A nanobody against an SRPBCC family protein

The target was an SRPBCC family protein from Nocardia brasiliensis.

Target sequence: MASVRKELVVDADPAEIWDIIRDFADGPTRMAPGFAVRSALAEPGYRVVDFADGSVLRERLVVIEENERRFVYSIVGGSVTPEHNNACMQVFPHGDGQTRFVWTHDVLPDALAEPFGAAMDNGLAVFGRSISTSTL

Starting nanobody, numbered sequentially rather than by an antibody scheme: QVQLQESGGGLVQAGGSLRLSCKASGIVSSIYKRTWYRQAPGKERELVALIYSDGGIFTVDSVKGRFTISRDNVQNTVYLEMNNLKPEDTAVYYCNAVIGRDYDDYWGQGTQVTVSS

Predicted complex (target, then binder):
Amino acid sequence: MASVRKELVVDADPAEIWDIIRDFADGPTRMAPGFAVRSALAEPGYRVVDFADGSVLRERLVVIEENERRFVYSIVGGSVTPEHNNACMQVFPHGDGQTRFVWTHDVLPDALAEPFGAAMDNGLAVFGRSISTSTL
Amino acid sequence: QVQLQESGGGLVQAGGSLRLSCKASGIVSSIYKRTWYRQAPGKERELVALIYSDGGIFTVDSVKGRFTISRDNVQNTVYLEMNNLKPEDTAVYYCNAVIGRDYDDYWGQGTQVTVSS
């Protein structure tokens, strides 16, 4: 089992960031427009997310914890089908008017950690730019 | 099983045009999207254009305005109309389909496009 953790501090209130993250249907395209190019509900509890490189992920909702601003999902199919995946996005206050965003993926096989980490870096770069150029 | 077969590749002079076709055969019950990729020698495979089941289209900037994806749902065929071809468009072009509840990928064998200067 390998685990990848990425963090980003953004200049927006935690509630504004959480409103994006908690949106299971549209969150990915709101979070990272241009990196995620389409997101939609499939059957109940699942979404399908398309990326600019042509890849597709089918993701199962695990839990939304409103009080903790914690969103947990799992990649279950598409361009990659991990043996195991648990992904968590969590939103924390970071001083006045800022948010610390924490994103983890736990994966099997371990070889998925590197490509997942690279994709997460690319997504966070878009997320950071999107927040910097937007009033939300 | 789904099988994809590309056709329409060949040799063409710069500024010329080609139309690629990709016919899907087999049990094709839940197509999510159809995509053209290309791979030049020594390069990674890259997305060119795609069309979703609802008709939504995406085309990469490097070919936008020159390449057009379209489809014929009766014949289960997608097309890539390539105009104003340049030597840098030389590649093997692959079609791809994402199908079913598990969003499985299916790939054709590829068709060569060669653009001479």

All structures and binding effects described here were computed, and none were measured.

The first candidate put methionine in place of the binder's Arg34, which had no stable target contact, and phenylalanine in place of its Tyr103, which lay against the target's Val48, Val56 and Arg58. The resulting interface was predicted to be about as stable as before. Phe103 kept those partners and added Gly78, while Met34 stayed disengaged and the binder's Tyr32 and Leu47 lost some packing. The tyrosine hydroxyl appeared dispensable, but the starting design remained the parent sequence.

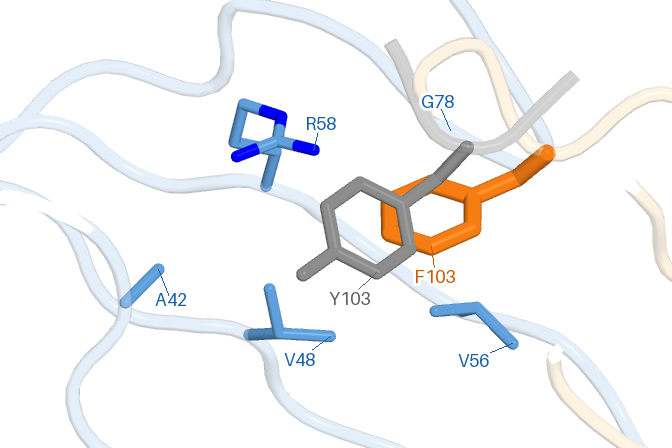
Phenylalanine (orange) in place of the binder's Tyr103 (gray), with target residues including Val48, Val56 and Arg58 in blue. Each close-up shows one of several predicted models, with close polar atoms joined by dashes; the text counts only contacts that most of the models share.

The next candidate had glutamate in place of the binder's Tyr52, which rested on the target's Arg38 and Asp50 and hydrogen-bonded to the latter. According to the prediction, this made the binder far worse at holding the target, and the edit was dropped. No reliable binding orientation emerged. Glutamate probably failed because it removed a broad ring and brought negative charge toward Asp50, outweighing any attraction to Arg38.

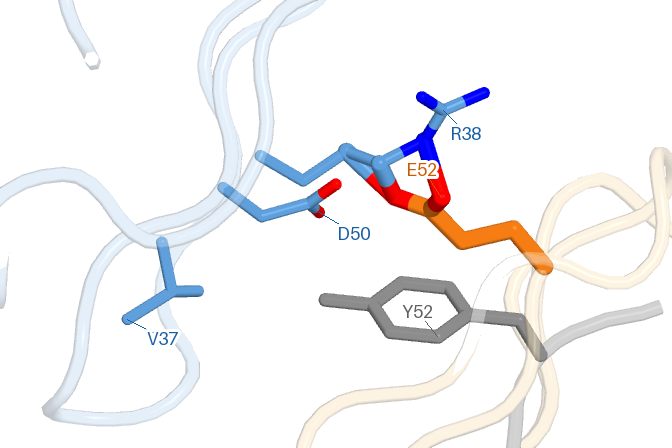
Glutamate in place of the binder's Tyr52, with the target's Val37, Arg38 and Asp50.

Methionine in place of the binder's uninvolved Arg34 was then paired with serine in place of its Asp105, which grazed the target's Ser79. Introducing them brought an improvement in predicted binding, and this became the parent sequence. Met34 still had no lasting contact, and Ser105 only brushed the target's Gly78 and Ser79. Elsewhere, the binder's Tyr37 gained a hydrogen bond to the target's Asp53 backbone and its Asp102 formed a salt bridge with Arg58, although some packing on Val56 was lost. The benefit seemed indirect and could not be assigned to either edit.

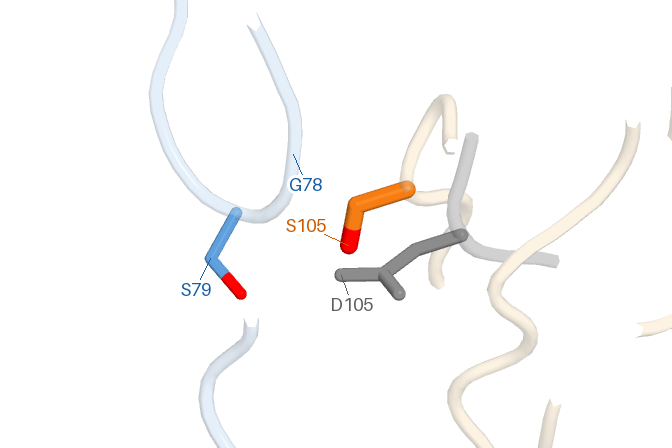
Serine in place of the binder's Asp105, with the target's Gly78 and Ser79.

Alanine in place of the binder's Lys33 came next, with tryptophan in place of its Tyr52. The lysine formed a salt bridge with the target's Asp50 and a hydrogen bond to the Gly54 backbone, while the tyrosine engaged Arg38 and Asp50. If tested, this candidate would be expected to fall far behind the parent sequence, so it was set aside. Trp52 preserved the tyrosine's contacts and reached the target's Val37, but Ala33 held nothing, and the binder's Asp102 lost its salt bridge. The missing lysine was the likelier cause.

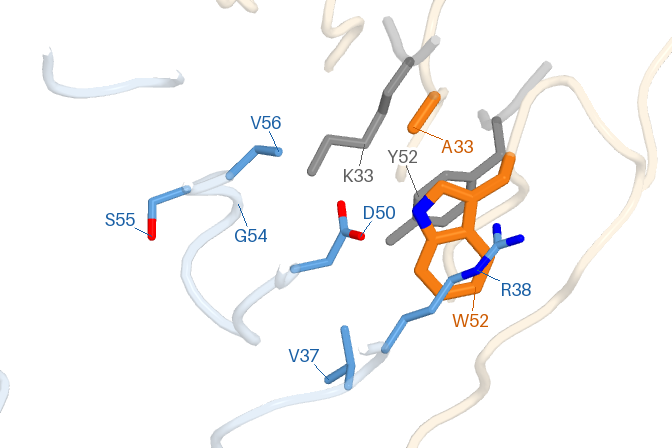
Alanine and tryptophan in place of the binder's Lys33 and Tyr52, with target residues including Val37, Arg38, Asp50 and Gly54.

Another candidate placed histidine at the binder's Lys33, the partner of the target's Asp50 and Gly54, and restored aspartate in place of its Ser105, at the fringe near Gly78 and Ser79. The modelled interface was far less stable, and neither edit was kept. The binder could not be placed with confidence. Histidine, shorter and mostly uncharged, would poorly reproduce lysine's salt bridge, though the returning aspartate may also have mattered.

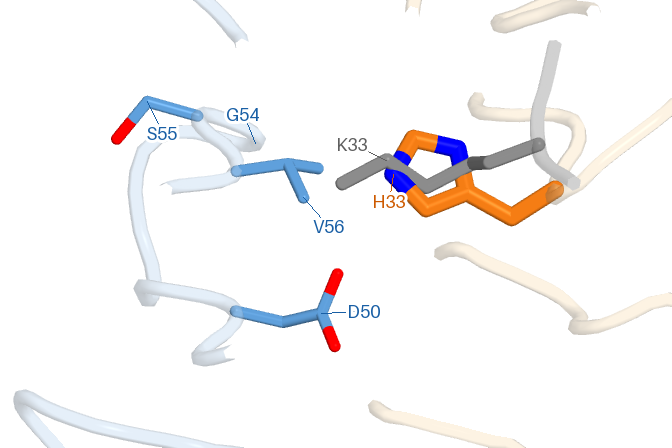
Histidine in place of the binder's Lys33, with the target's Asp50, Gly54, Ser55 and Val56.

Glycine in place of the binder's Asp54, which formed a salt bridge with the target's Arg38, was combined with phenylalanine in place of its lightly touching Ser105. The prediction made this binder worse at holding the target, and the parent sequence stood. Phe105 spread over the target's Ser55, Val56, Gly78 and Ser79, whereas the new glycine had no steady partner. Added packing apparently did not make up for the lost charge pair, or was itself unhelpful.

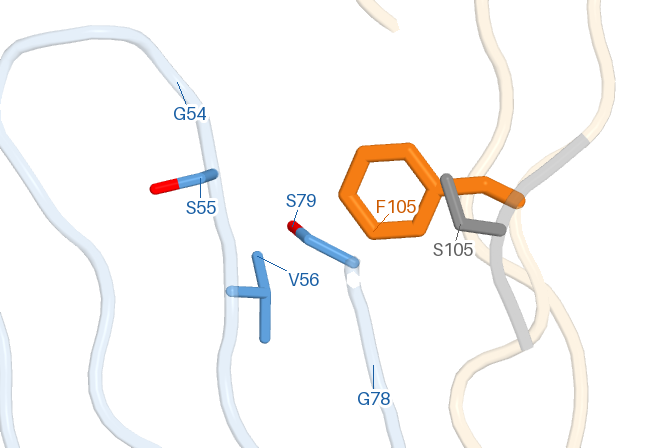
Phenylalanine in place of the binder's Ser105, with target residues including Ser55, Val56, Gly78 and Ser79.

The following candidate had alanine in place of the binder's Tyr32 and serine in place of its Arg101. The tyrosine covered the target's Val48, Asp50 and Val56 and hydrogen-bonded to Asp50, and the arginine made a backbone hydrogen bond to the target's Arg58. Introducing both brought a steep decline in predicted binding, and they were discarded. The complex had no dependable arrangement. Serine could in principle keep a backbone bond, so suspicion fell more on the lost ring and hydroxyl.

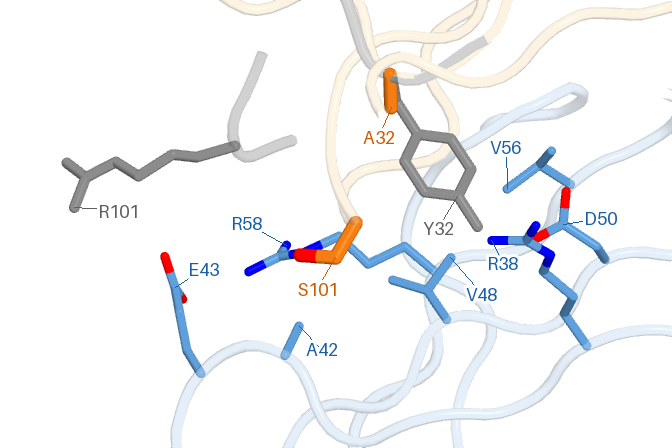
Alanine and serine in place of the binder's Tyr32 and Arg101, laid onto the parent sequence's pose, with target residues including Glu43, Val48, Asp50 and Arg58.

Histidine in place of the binder's Tyr32, with its bond to the target's Asp50, was tried alongside proline in place of its Tyr103, which lay on Val48 and Arg58. In a test, this candidate would be expected to trail the parent sequence badly, and it went no further. Its position on the target was uncertain. Histidine may have been too short to reach Asp50, while proline removed an aromatic surface and constrained the CDR3 backbone.

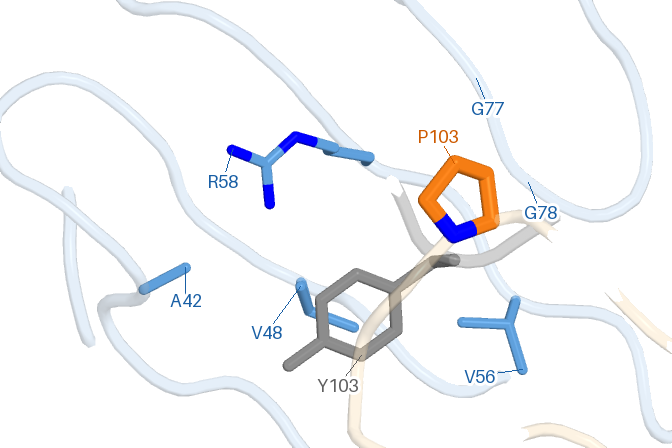
Proline in place of the binder's Tyr103, with target residues including Val48, Val56 and Arg58.

Next came valine in place of the binder's Tyr32 and threonine in place of its Tyr52, both of which packed against the target's Asp50 and donated hydrogen bonds to it. The computed interface was much less stable, and the pair was rejected. No convincing complex formed in the model. These short, branched side chains presumably could neither fill the space left by the rings nor reach the carboxylate.

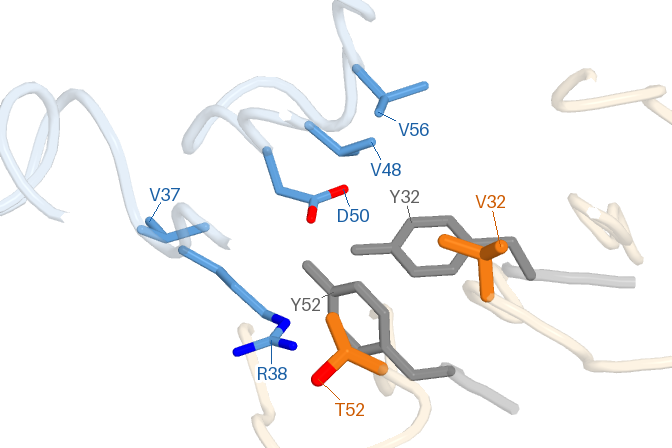
Valine and threonine in place of the binder's Tyr32 and Tyr52, with target residues including Arg38, Val48, Asp50 and Val56.

Arginine in place of the binder's Lys33, which bound the target's Asp50 and Gly54, was joined by aspartate in place of its peripheral Ser105. According to the prediction, the binder held the target far less well, and the parent sequence was retained. Arg33 reproduced the lysine's bonds, and Asp105 made no stable contact. However, the binder's Tyr32 left the target's Val56, and its Tyr37 lost hydrogen bonds to the Asp53 and Gly54 backbone. The bulkier arginine may have displaced its neighbors, but the aspartate's share was unresolved.

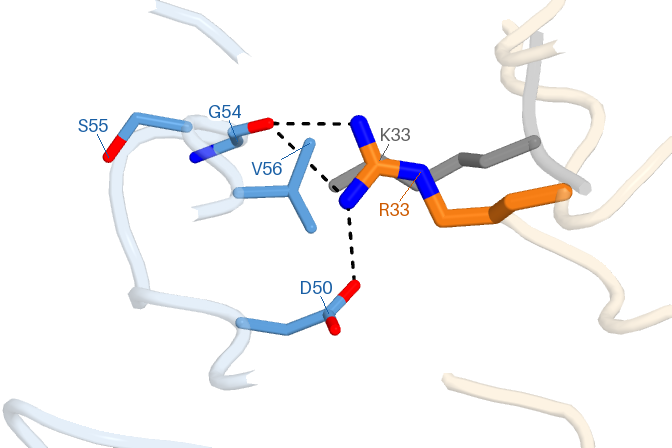
Arginine in place of the binder's Lys33, with the target's Asp50, Gly54, Ser55 and Val56.

A further candidate had valine in place of the binder's Tyr52, which met the target's Arg38 and Asp50, and lysine in place of its Gly56, which skimmed Arg38. These edits produced a sharp decline in predicted binding and were not adopted. The model settled on no trustworthy orientation. Valine lacked the ring and hydrogen-bond donor, and lysine may have been repelled by the target's Arg38.

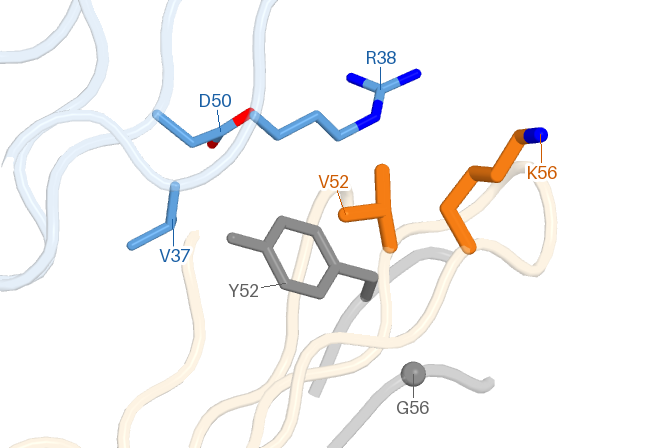
Valine and lysine in place of the binder's Tyr52 and Gly56, with the target's Val37, Arg38 and Asp50.

Phenylalanine in place of the binder's Tyr32 and leucine in place of its Lys33 then altered adjacent CDR1 residues that both bonded to the target's Asp50. If tested, the candidate would be expected to come out far behind the parent sequence, and it was abandoned. Its binding mode could not be established. Both replacements offered hydrophobic bulk without a polar tip, probably leaving the target's carboxylate short of partners.

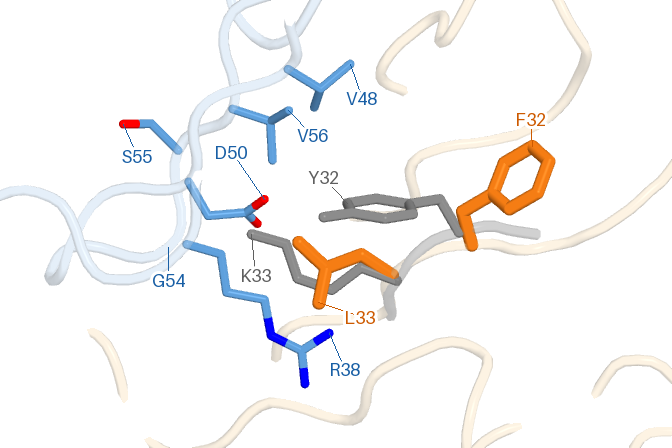
Phenylalanine and leucine in place of the binder's Tyr32 and Lys33, laid onto the parent sequence's pose, with target residues including Val48, Asp50, Gly54 and Val56.

In CDR3, aspartate in place of the binder's Arg101, backbone-bonded to the target's Arg58, was combined with isoleucine in place of its Tyr103, which rested on Val48 and Arg58. The interface was predicted to be less stable, leaving the parent sequence unchanged. Ile103 kept that packing and added the target's Val56 and Gly78. Asp101 preserved the backbone bond but sat near the target's Glu43, and the binder's Asp102 lost its salt bridge. Unfavorable electrostatics offered a plausible explanation, although isoleucine was not tested alone.

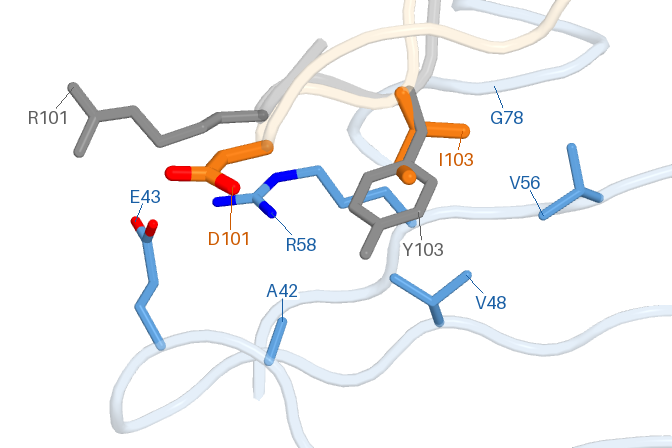
Aspartate and isoleucine in place of the binder's Arg101 and Tyr103, with target residues including Glu43, Val48, Val56 and Arg58.

Glutamate in place of the binder's Asp102 lengthened a side chain that formed a salt bridge with the target's Arg58. The prediction made this binder better at holding the target, and it became the parent sequence. Yet Glu102 made only glancing contact with the target's Arg58 and Gly78. The gain belonged to this single edit, but the contacts did not explain it.

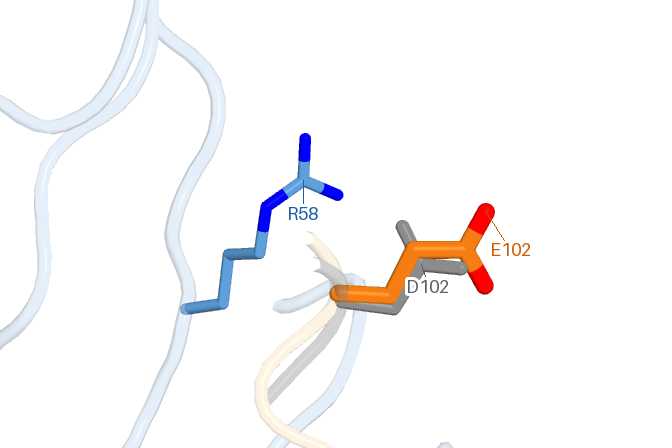
Glutamate in place of the binder's Asp102, with the target's Arg58.

Arginine in place of the binder's Lys33, the partner of the target's Asp50 and Gly54, was then paired with leucine in place of its Val98, which just reached Val56. Introducing them caused a large decline in predicted binding, and neither was carried forward. Arg33 again kept the lysine's bonds, and Leu98 packed on the target's Val56. Meanwhile, the binder's Tyr32 lost contact with Val48, and its Tyr37 and Arg101 lost hydrogen bonds. Similar disruption in both arginine candidates suggested that shape mattered at position 33 as well as charge.

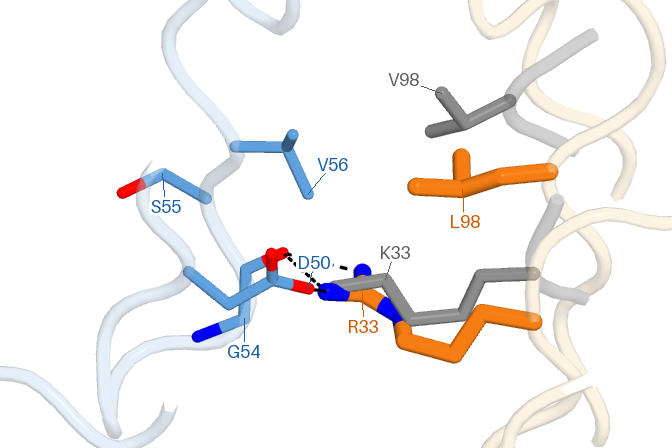
Arginine and leucine in place of the binder's Lys33 and Val98, with the target's Asp50, Gly54, Ser55 and Val56.

Tryptophan in place of the binder's Tyr52, which engaged the target's Arg38 and Asp50, was combined with phenylalanine in place of its Tyr103, which lay on Val48 and Arg58. In a test, this candidate would be expected to come out ahead of the parent sequence, and both edits were kept. Trp52 retained the tyrosine's contacts, including the hydrogen bond, and added the target's Val37, while Phe103 extended to Val56 and Gly78. The binder's Phe58 also settled against the target's Val37 and Ala52. Broader nonpolar contact probably outweighed small losses at the binder's Tyr32 and Tyr37 and the approach of its Arg101 to the target's Arg58, though neither edit was isolated.

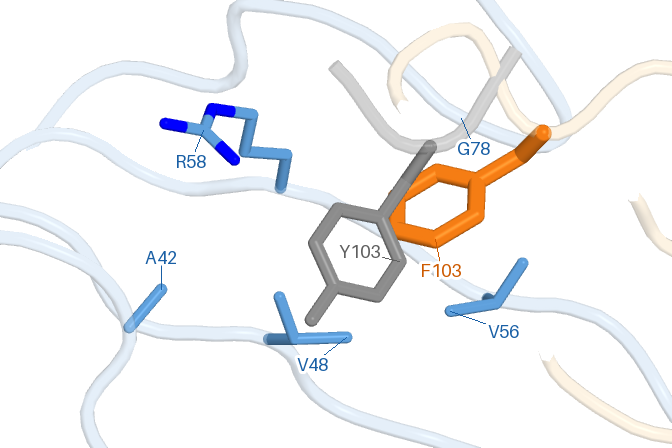
Phenylalanine in place of the binder's Tyr103, with target residues including Val48, Val56, Arg58 and Gly78.

That candidate was the best overall, carrying Met34, Trp52, Glu102, Phe103 and Ser105. It had a confidently modelled interface and was predicted to bind far better than the starting design.

Final sequence: QVQLQESGGGLVQAGGSLRLSCKASGIVSSIYKMTWYRQAPGKERELVALIWSDGGIFTVDSVKGRFTISRDNVQNTVYLEMNNLKPEDTAVYYCNAVIGREFDSYWGQGTQVTVSS

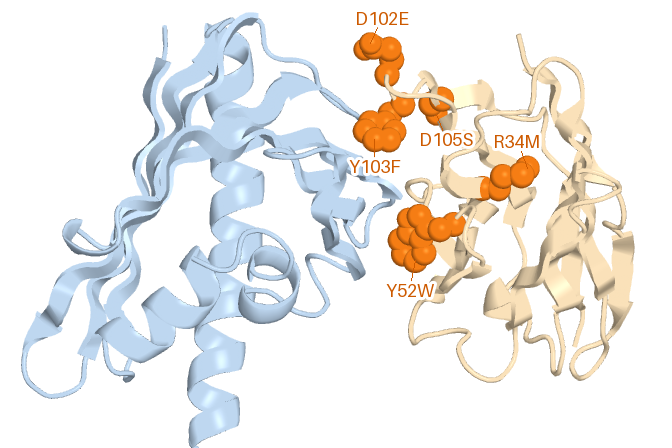
The final complex, with the target pale blue, the binder pale orange and side chains that differ from the start as orange spheres.

The predictions favored a binder that surrounded the target's Asp50 with tyrosine at position 32, lysine at 33 and a hydrogen-bonding aromatic at 52, where tryptophan also reached Val37. Around this center they favored the binder's Asp54 opposite the target's Arg38, its Arg101 opposite Glu43, and a ring at 103 over Val48, Val56 and Arg58. Glutamate at 102 helped for unclear reasons, and serine at 105 and methionine at 34 were supported only together. The predictions argued against small or acidic residues at binder position 52, acid at 101, and any tried replacement of Tyr32 or Lys33, even arginine for the lysine. Most of that evidence came from paired edits, but it consistently suggested that extra packing was worth little unless the polar bonds to the target stayed in place.